Mutations at the interface of a minibinder against ubiquitin-conjugating enzyme E2 variant 3

The starting design was a 65-residue minibinder that laid an N-terminal loop and two helices against isoform 5 of ubiquitin-conjugating enzyme E2 variant 3, from Gnathostomata. All structures were computed, and each effect came from comparing predicted interfaces rather than from measurement.

Target sequence: MEFDCEGLRRLLGKYKFRDLTVEELRNVNVFFPHFKYSMDTYVFKDSSQKDLLNFTGTIPVMYQGNTYNIPIRFWILDSHPFAPPICFLKPTANMGILVGKHVDAQGRIYLPYLQNWSHPKSVIVGLIKEMIAKFQEELPMYSLSSSDEARQVDLLAYIAKITEGVSDTNSKSWANHENKTVNKITVVGGGELGIACTLAISAKVESRSVTQAGV

Starting binder sequence: DEVLLSEEELKETEAILAEREADRAEYERENPSNSEESRIMKAIPRRALEIFKAHLKRNRARRAQ

The binder's loop ran past target Lys14, Lys16, Phe17 and Arg18, and its first helix reached from target Phe17 to the target loop bearing His119, Pro120 and Lys121. On the second helix, binder Ile51 and Phe52 lay against target Leu20, while binder Met41 and Ile44 met the surface around target Val125. Salt bridges near either end of this helix joined binder Glu37 to target Lys129 and binder Arg58 to target Asp19. Each variant was made from, and compared with, the best design up to that point, called the parent.

The first variant carried Asp1 to Glu and Ile51 to Val on the binder; predicted affinity decreased sharply relative to the parent. Asp1 had formed a salt bridge and a backbone hydrogen bond with target Arg18, and Ile51 had rested on target Asp19, Leu20 and Glu23. The variant could not be placed reliably on the target, so its contacts offered no explanation, and neither mutation could be singled out.

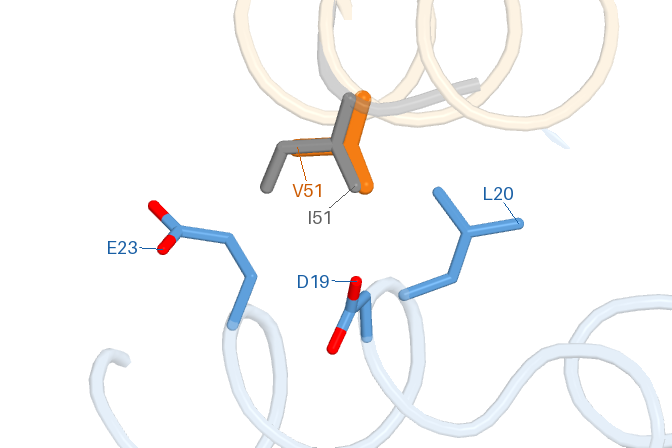
Binder Ile51 to Val beside target Asp19, Leu20 and Glu23, with the old side chain in gray, the new one in orange and target residues in blue. These views use one predicted model apiece and draw its polar contacts as dashes; the text counts only contacts that most of the models share.

Met41 to Phe was examined next, and modelled binding was greatly diminished by it. In the second helix, Met41 had lain against target Val125 and Lys129. No dependable pose emerged with phenylalanine, whose large, rigid ring may have fitted poorly where the flexible methionine had settled. The starting design remained the parent.

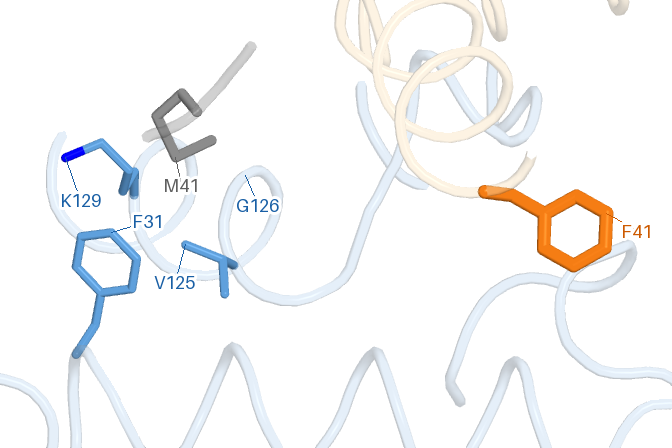
Binder Met41 to Phe, laid onto the parent's pose, with target Phe31, Val125, Gly126 and Lys129.

With His55 to Gln, predicted binding improved greatly relative to the parent. The histidine, late in the second helix, had leaned on target Phe17. Glutamine kept that contact and added a hydrogen bond to the backbone of target Lys16. Its flexible, amide-tipped side chain probably reached a main-chain partner that the ring could not. This variant became the parent.

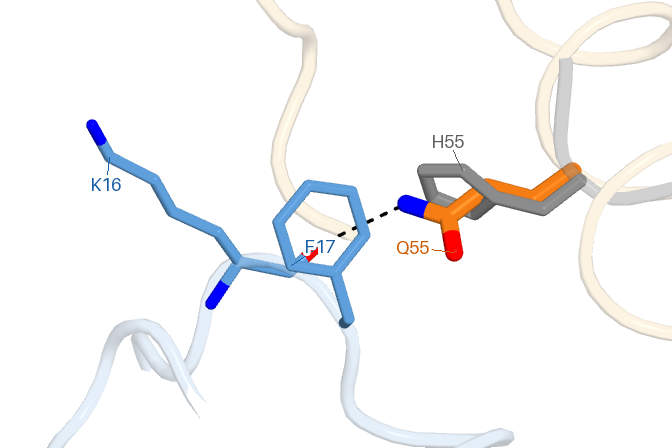
Binder His55 to Gln with target Lys16 and Phe17.

The mutation modelled next was Ile44 to His, and it appeared to impair binding severely. Ile44, in the second helix, had contacted target Asn27 and Val123, whereas the variant's position on the target was uncertain. A polar ring was plausibly a poor substitute for an aliphatic chain at this partly nonpolar site. The mutation was dropped.

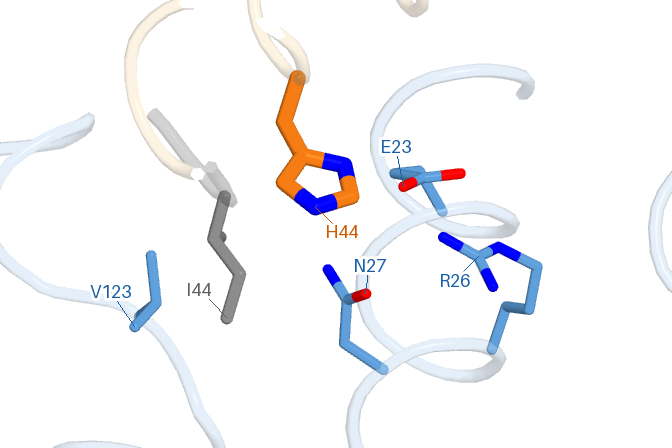
Binder Ile44 to His, laid onto the parent's pose, with target Glu23, Arg26, Asn27 and Val123.

Ala48 to Ser was predicted to be affinity-enhancing. Midway along the second helix, alanine had only grazed target Leu20 and His119. Serine formed a hydrogen bond to that histidine, suggesting that its hydroxyl supplied a polar partner with little added bulk. Binder Leu5 also regained contact with target Phe17. Ser48 was carried forward alongside Gln55.

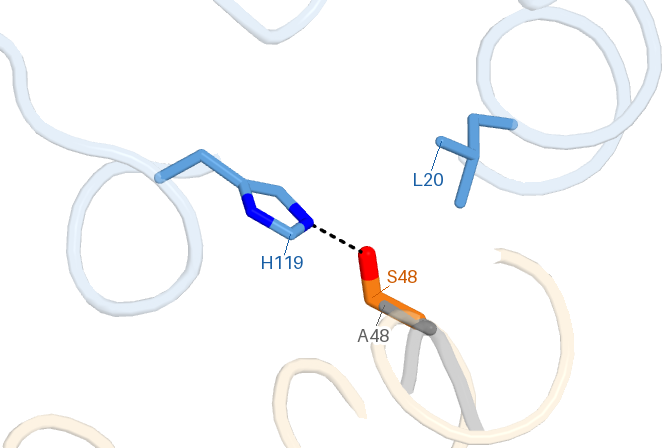
Binder Ala48 to Ser with target Leu20 and His119.

For Pro45 to Leu together with Arg47 to Asn, the computed effect on binding was strongly unfavorable. Proline had sat against target Pro120, which leucine scarcely reached, while Asn47 replaced the arginine's packing against target Glu23 with a hydrogen bond. Binder Asp1 gained a salt bridge to target Arg18, but binder Tyr27 lost target Lys121, and binder Met41 lost target Val125 and Lys129. These second-helix mutations may have loosened that end of the interface, although their separate roles were unresolved. Neither was kept.

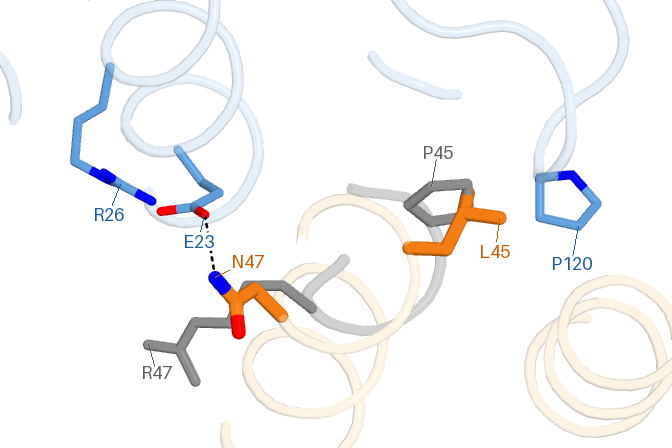
Binder Pro45 to Leu and Arg47 to Asn with target Glu23, Arg26 and Pro120.

Another variant placed Leu5 to Phe in the binder's loop; predicted affinity increased relative to the parent. Leucine had touched target Lys16 and Phe17, whereas phenylalanine engaged only Phe17, where pairing aromatic rings may have given better packing. Binder Arg20 also reached target Phe82. The gain came although binder Glu9 lost its salt bridge to target Lys16, and binder Asp23 and Met41 parted from target Lys121 and Lys129, respectively. Phe5 joined the parent.

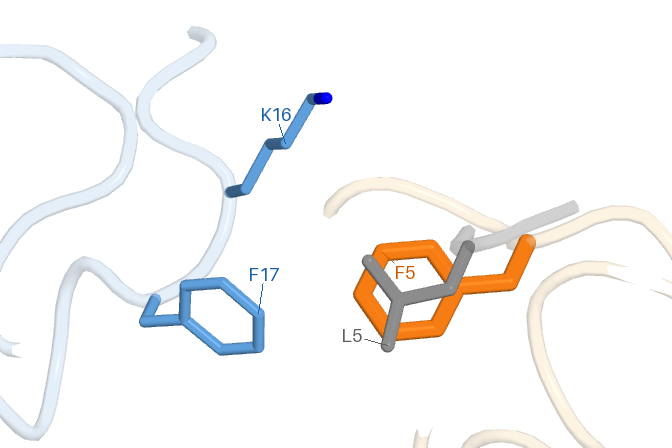
Binder Leu5 to Phe with target Lys16 and Phe17.

When Met41 to His was examined, modelled binding was essentially unaffected. Methionine had contacted target Val125, and histidine found no consistent partner. Binder Ile40 now met target Val125 and Lys129, and binder Phe52 met target His119, which perhaps offset this loss and others at binder Arg20 and Tyr27. The methionine's contact thus seemed dispensable in this parent, and the earlier phenylalanine result more likely reflected poor accommodation of that ring. Met41 was retained.

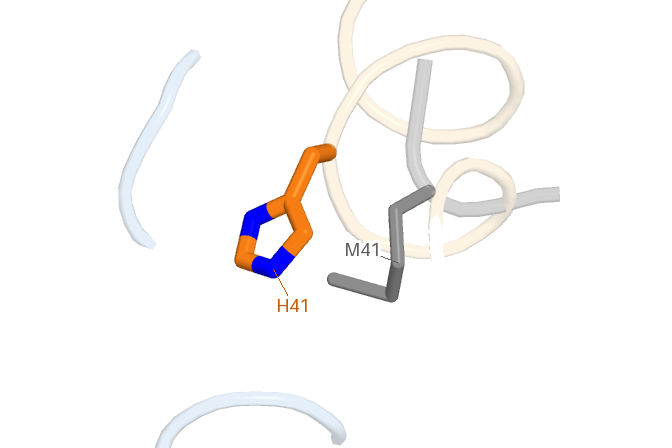
Binder Met41 to His, with the parent laid onto the new pose and no target residue near enough to be drawn.

With Phe5 to Lys, predicted binding deteriorated markedly relative to the parent. Phe5 had rested on target Phe17, and the lysine variant had no reliable placement. A charged, flexible chain was presumably ill suited to covering the target's aromatic ring, so the parent stood.

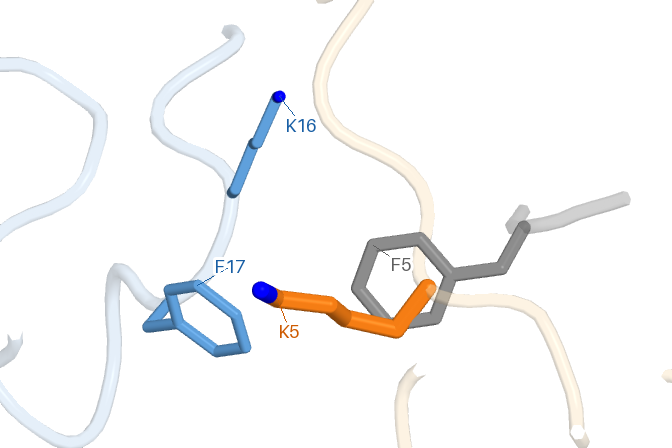
Binder Phe5 to Lys, laid onto the parent's pose, with target Lys16 and Phe17.

Glu2 to Arg was then modelled, and it appeared to impair binding. In the binder's loop, glutamate had sat near the similarly negative target Asp19. Arginine lay against target Gly13 and Arg18, bringing positive charges together, so the reversal may have exchanged one repulsion for another. Binder Asp1 also drew near target Asp19 and binder Val3 left target Lys14, although binder Met41 regained target Lys129. The mutation was discarded.

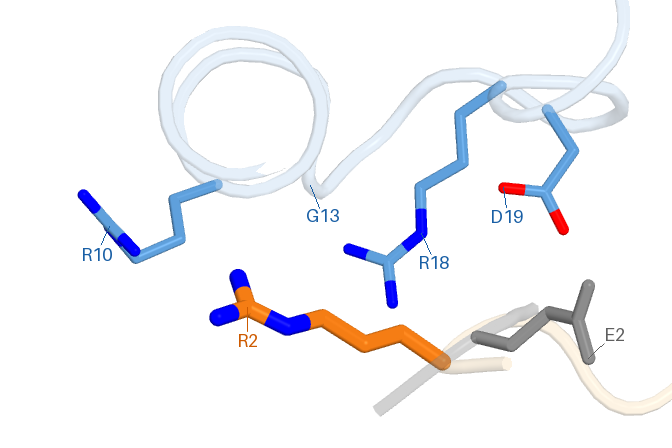
Binder Glu2 to Arg with target Arg10, Gly13, Arg18 and Asp19.

The reversion Ser48 to Ala was computed to be strongly affinity-reducing. The hydrogen bond to target His119 disappeared, leaving only glancing contact with that residue and target Leu20. Elsewhere, binder Ile16 replaced binder Arg20 against target Phe82. Together with the forward mutation, this supported a substantial role for the hydroxyl, and Ser48 stayed.

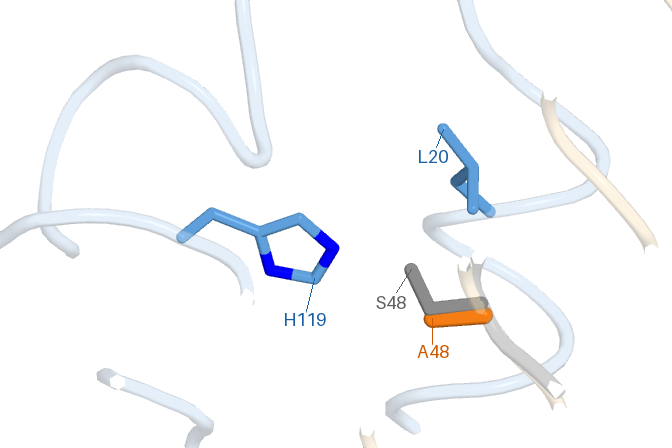
Binder Ser48 to Ala with target Leu20 and His119.

For Ile51 to Val alone, the predicted verdict on binding was about neutral. The shorter side chain kept target Asp19 and Leu20 but lost target Glu23, which formed a possibly compensating salt bridge with binder Arg47. Binder Ile16 and Arg20 gained packing, while binder Met41 lost some. The first variant's large decline may therefore have involved Asp1 to Glu or the combination, though the parents differed. Ile51 was retained.

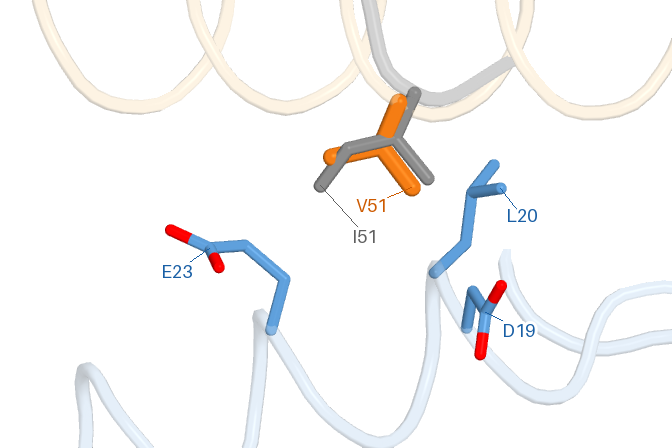
Binder Ile51 to Val with target Asp19, Leu20 and Glu23.

A further variant combined Asp23 to Glu and Ile44 to Met on the binder; predicted affinity roughly matched the parent's. In the first helix, either acid at position 23 merely brushed the target near Ser118 and His119. Met44 preserved the isoleucine's contacts with target Asn27 and Val123 and added target Val125. Binder Met41 lost that same valine and binder Val3 lost target Lys16, so packing seemed redistributed more than improved. The parent was unchanged.

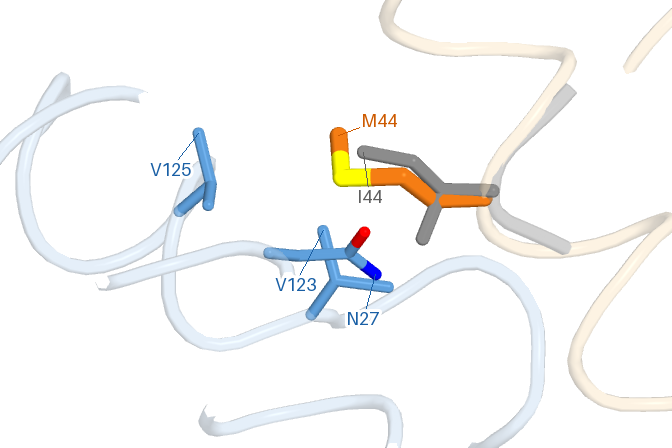
Binder Ile44 to Met with target Asn27, Val123 and Val125.

Phe5 to Trp and Pro45 to Gly were examined together, and modelled binding was diminished by them. Tryptophan stayed on target Phe17, leaned on target Lys16 and hydrogen-bonded to that lysine's backbone. Glycine gave up most of the proline's contact with target Pro120, where binder Arg24 replaced binder Arg20 amid other shifts. Losing a side chain and making the helix more flexible may have outweighed the new loop contacts, but neither mutation was tested alone. Both were dropped.

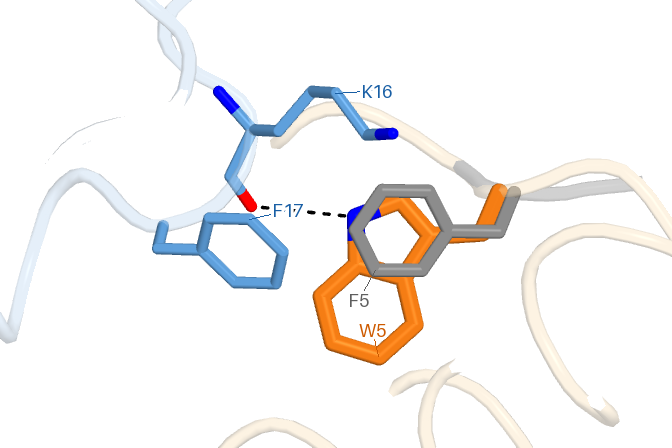
Binder Phe5 to Trp, with the parent laid onto the new pose, beside target Lys16 and Phe17.

With Val3 to Thr, predicted binding persisted nearly unchanged. Valine had lain against target Lys14 and Lys16, while the similarly sized but more polar threonine only skimmed these residues and target Tyr15. Packing at this loop position apparently contributed little, and the parent kept Val3.

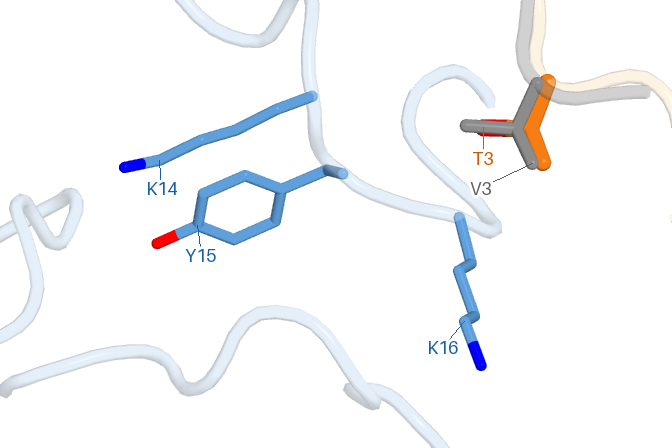
Binder Val3 to Thr with target Lys14, Tyr15 and Lys16.

Ile44 to Met was modelled with Pro45 to Met, and the pair appeared to enhance binding. Met44 kept target Asn27 but lost target Val123, while Met45 held target Pro120 and extended to target Lys121. Binder Met41 moved from target Val125 to Lys121 and Val123, binder Ile16 gained target Phe82, and binder Val3 lost target Lys16. The flexible methionines may have fitted more closely around the target loop. Met44 had brought no gain in its earlier pairing, which hinted at a role for Met45 without isolating it. Both mutations were kept.

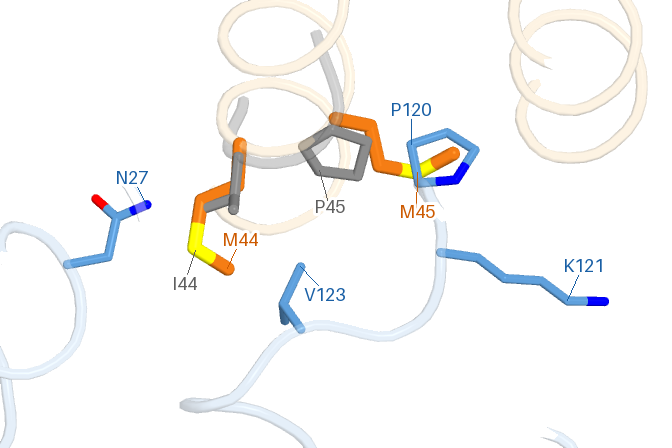
Binder Ile44 to Met and Pro45 to Met with target Asn27, Pro120, Lys121 and Val123.

This last variant was the best overall. It carried Leu5 to Phe, Ile44 to Met, Pro45 to Met, Ala48 to Ser and His55 to Gln, had a confidently modelled interface, and was predicted to bind far better than the starting design.

Final binder sequence: DEVLFSEEELKETEAILAEREADRAEYERENPSNSEESRIMKAMMRRSLEIFKAQLKRNRARRAQ

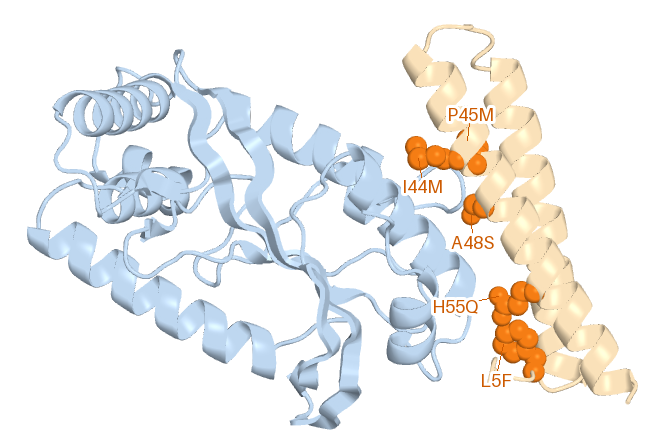
The whole final complex, with the target in pale blue, the binder in pale orange and side chains that differ from the start as orange spheres.

Overall, the predictions favored nonpolar packing combined with well-placed hydrogen bonds. The clearest preferences on the binder were glutamine at position 55 for the backbone of target Lys16, serine at 48 for target His119, and phenylalanine at 5 for target Phe17. Flexible, nonpolar methionines at binder positions 44 and 45 were favored as a pair, facing target Asn27, Pro120 and Lys121. Binder Phe52, Leu49 and Arg20, and the salt bridges from binder Glu37 and Arg58, featured in both the starting and final interfaces but were never varied. Binder positions 3 and 51 tolerated conservative changes.

The predictions argued against lysine at binder position 5, alanine at 48, histidine at 44, phenylalanine at 41, and arginine at 2, beside target Arg18. Leucine or glycine at binder position 45, asparagine at 47, tryptophan at 5 and glutamate at 1 appeared only in disfavored pairs, so the case against each was less certain.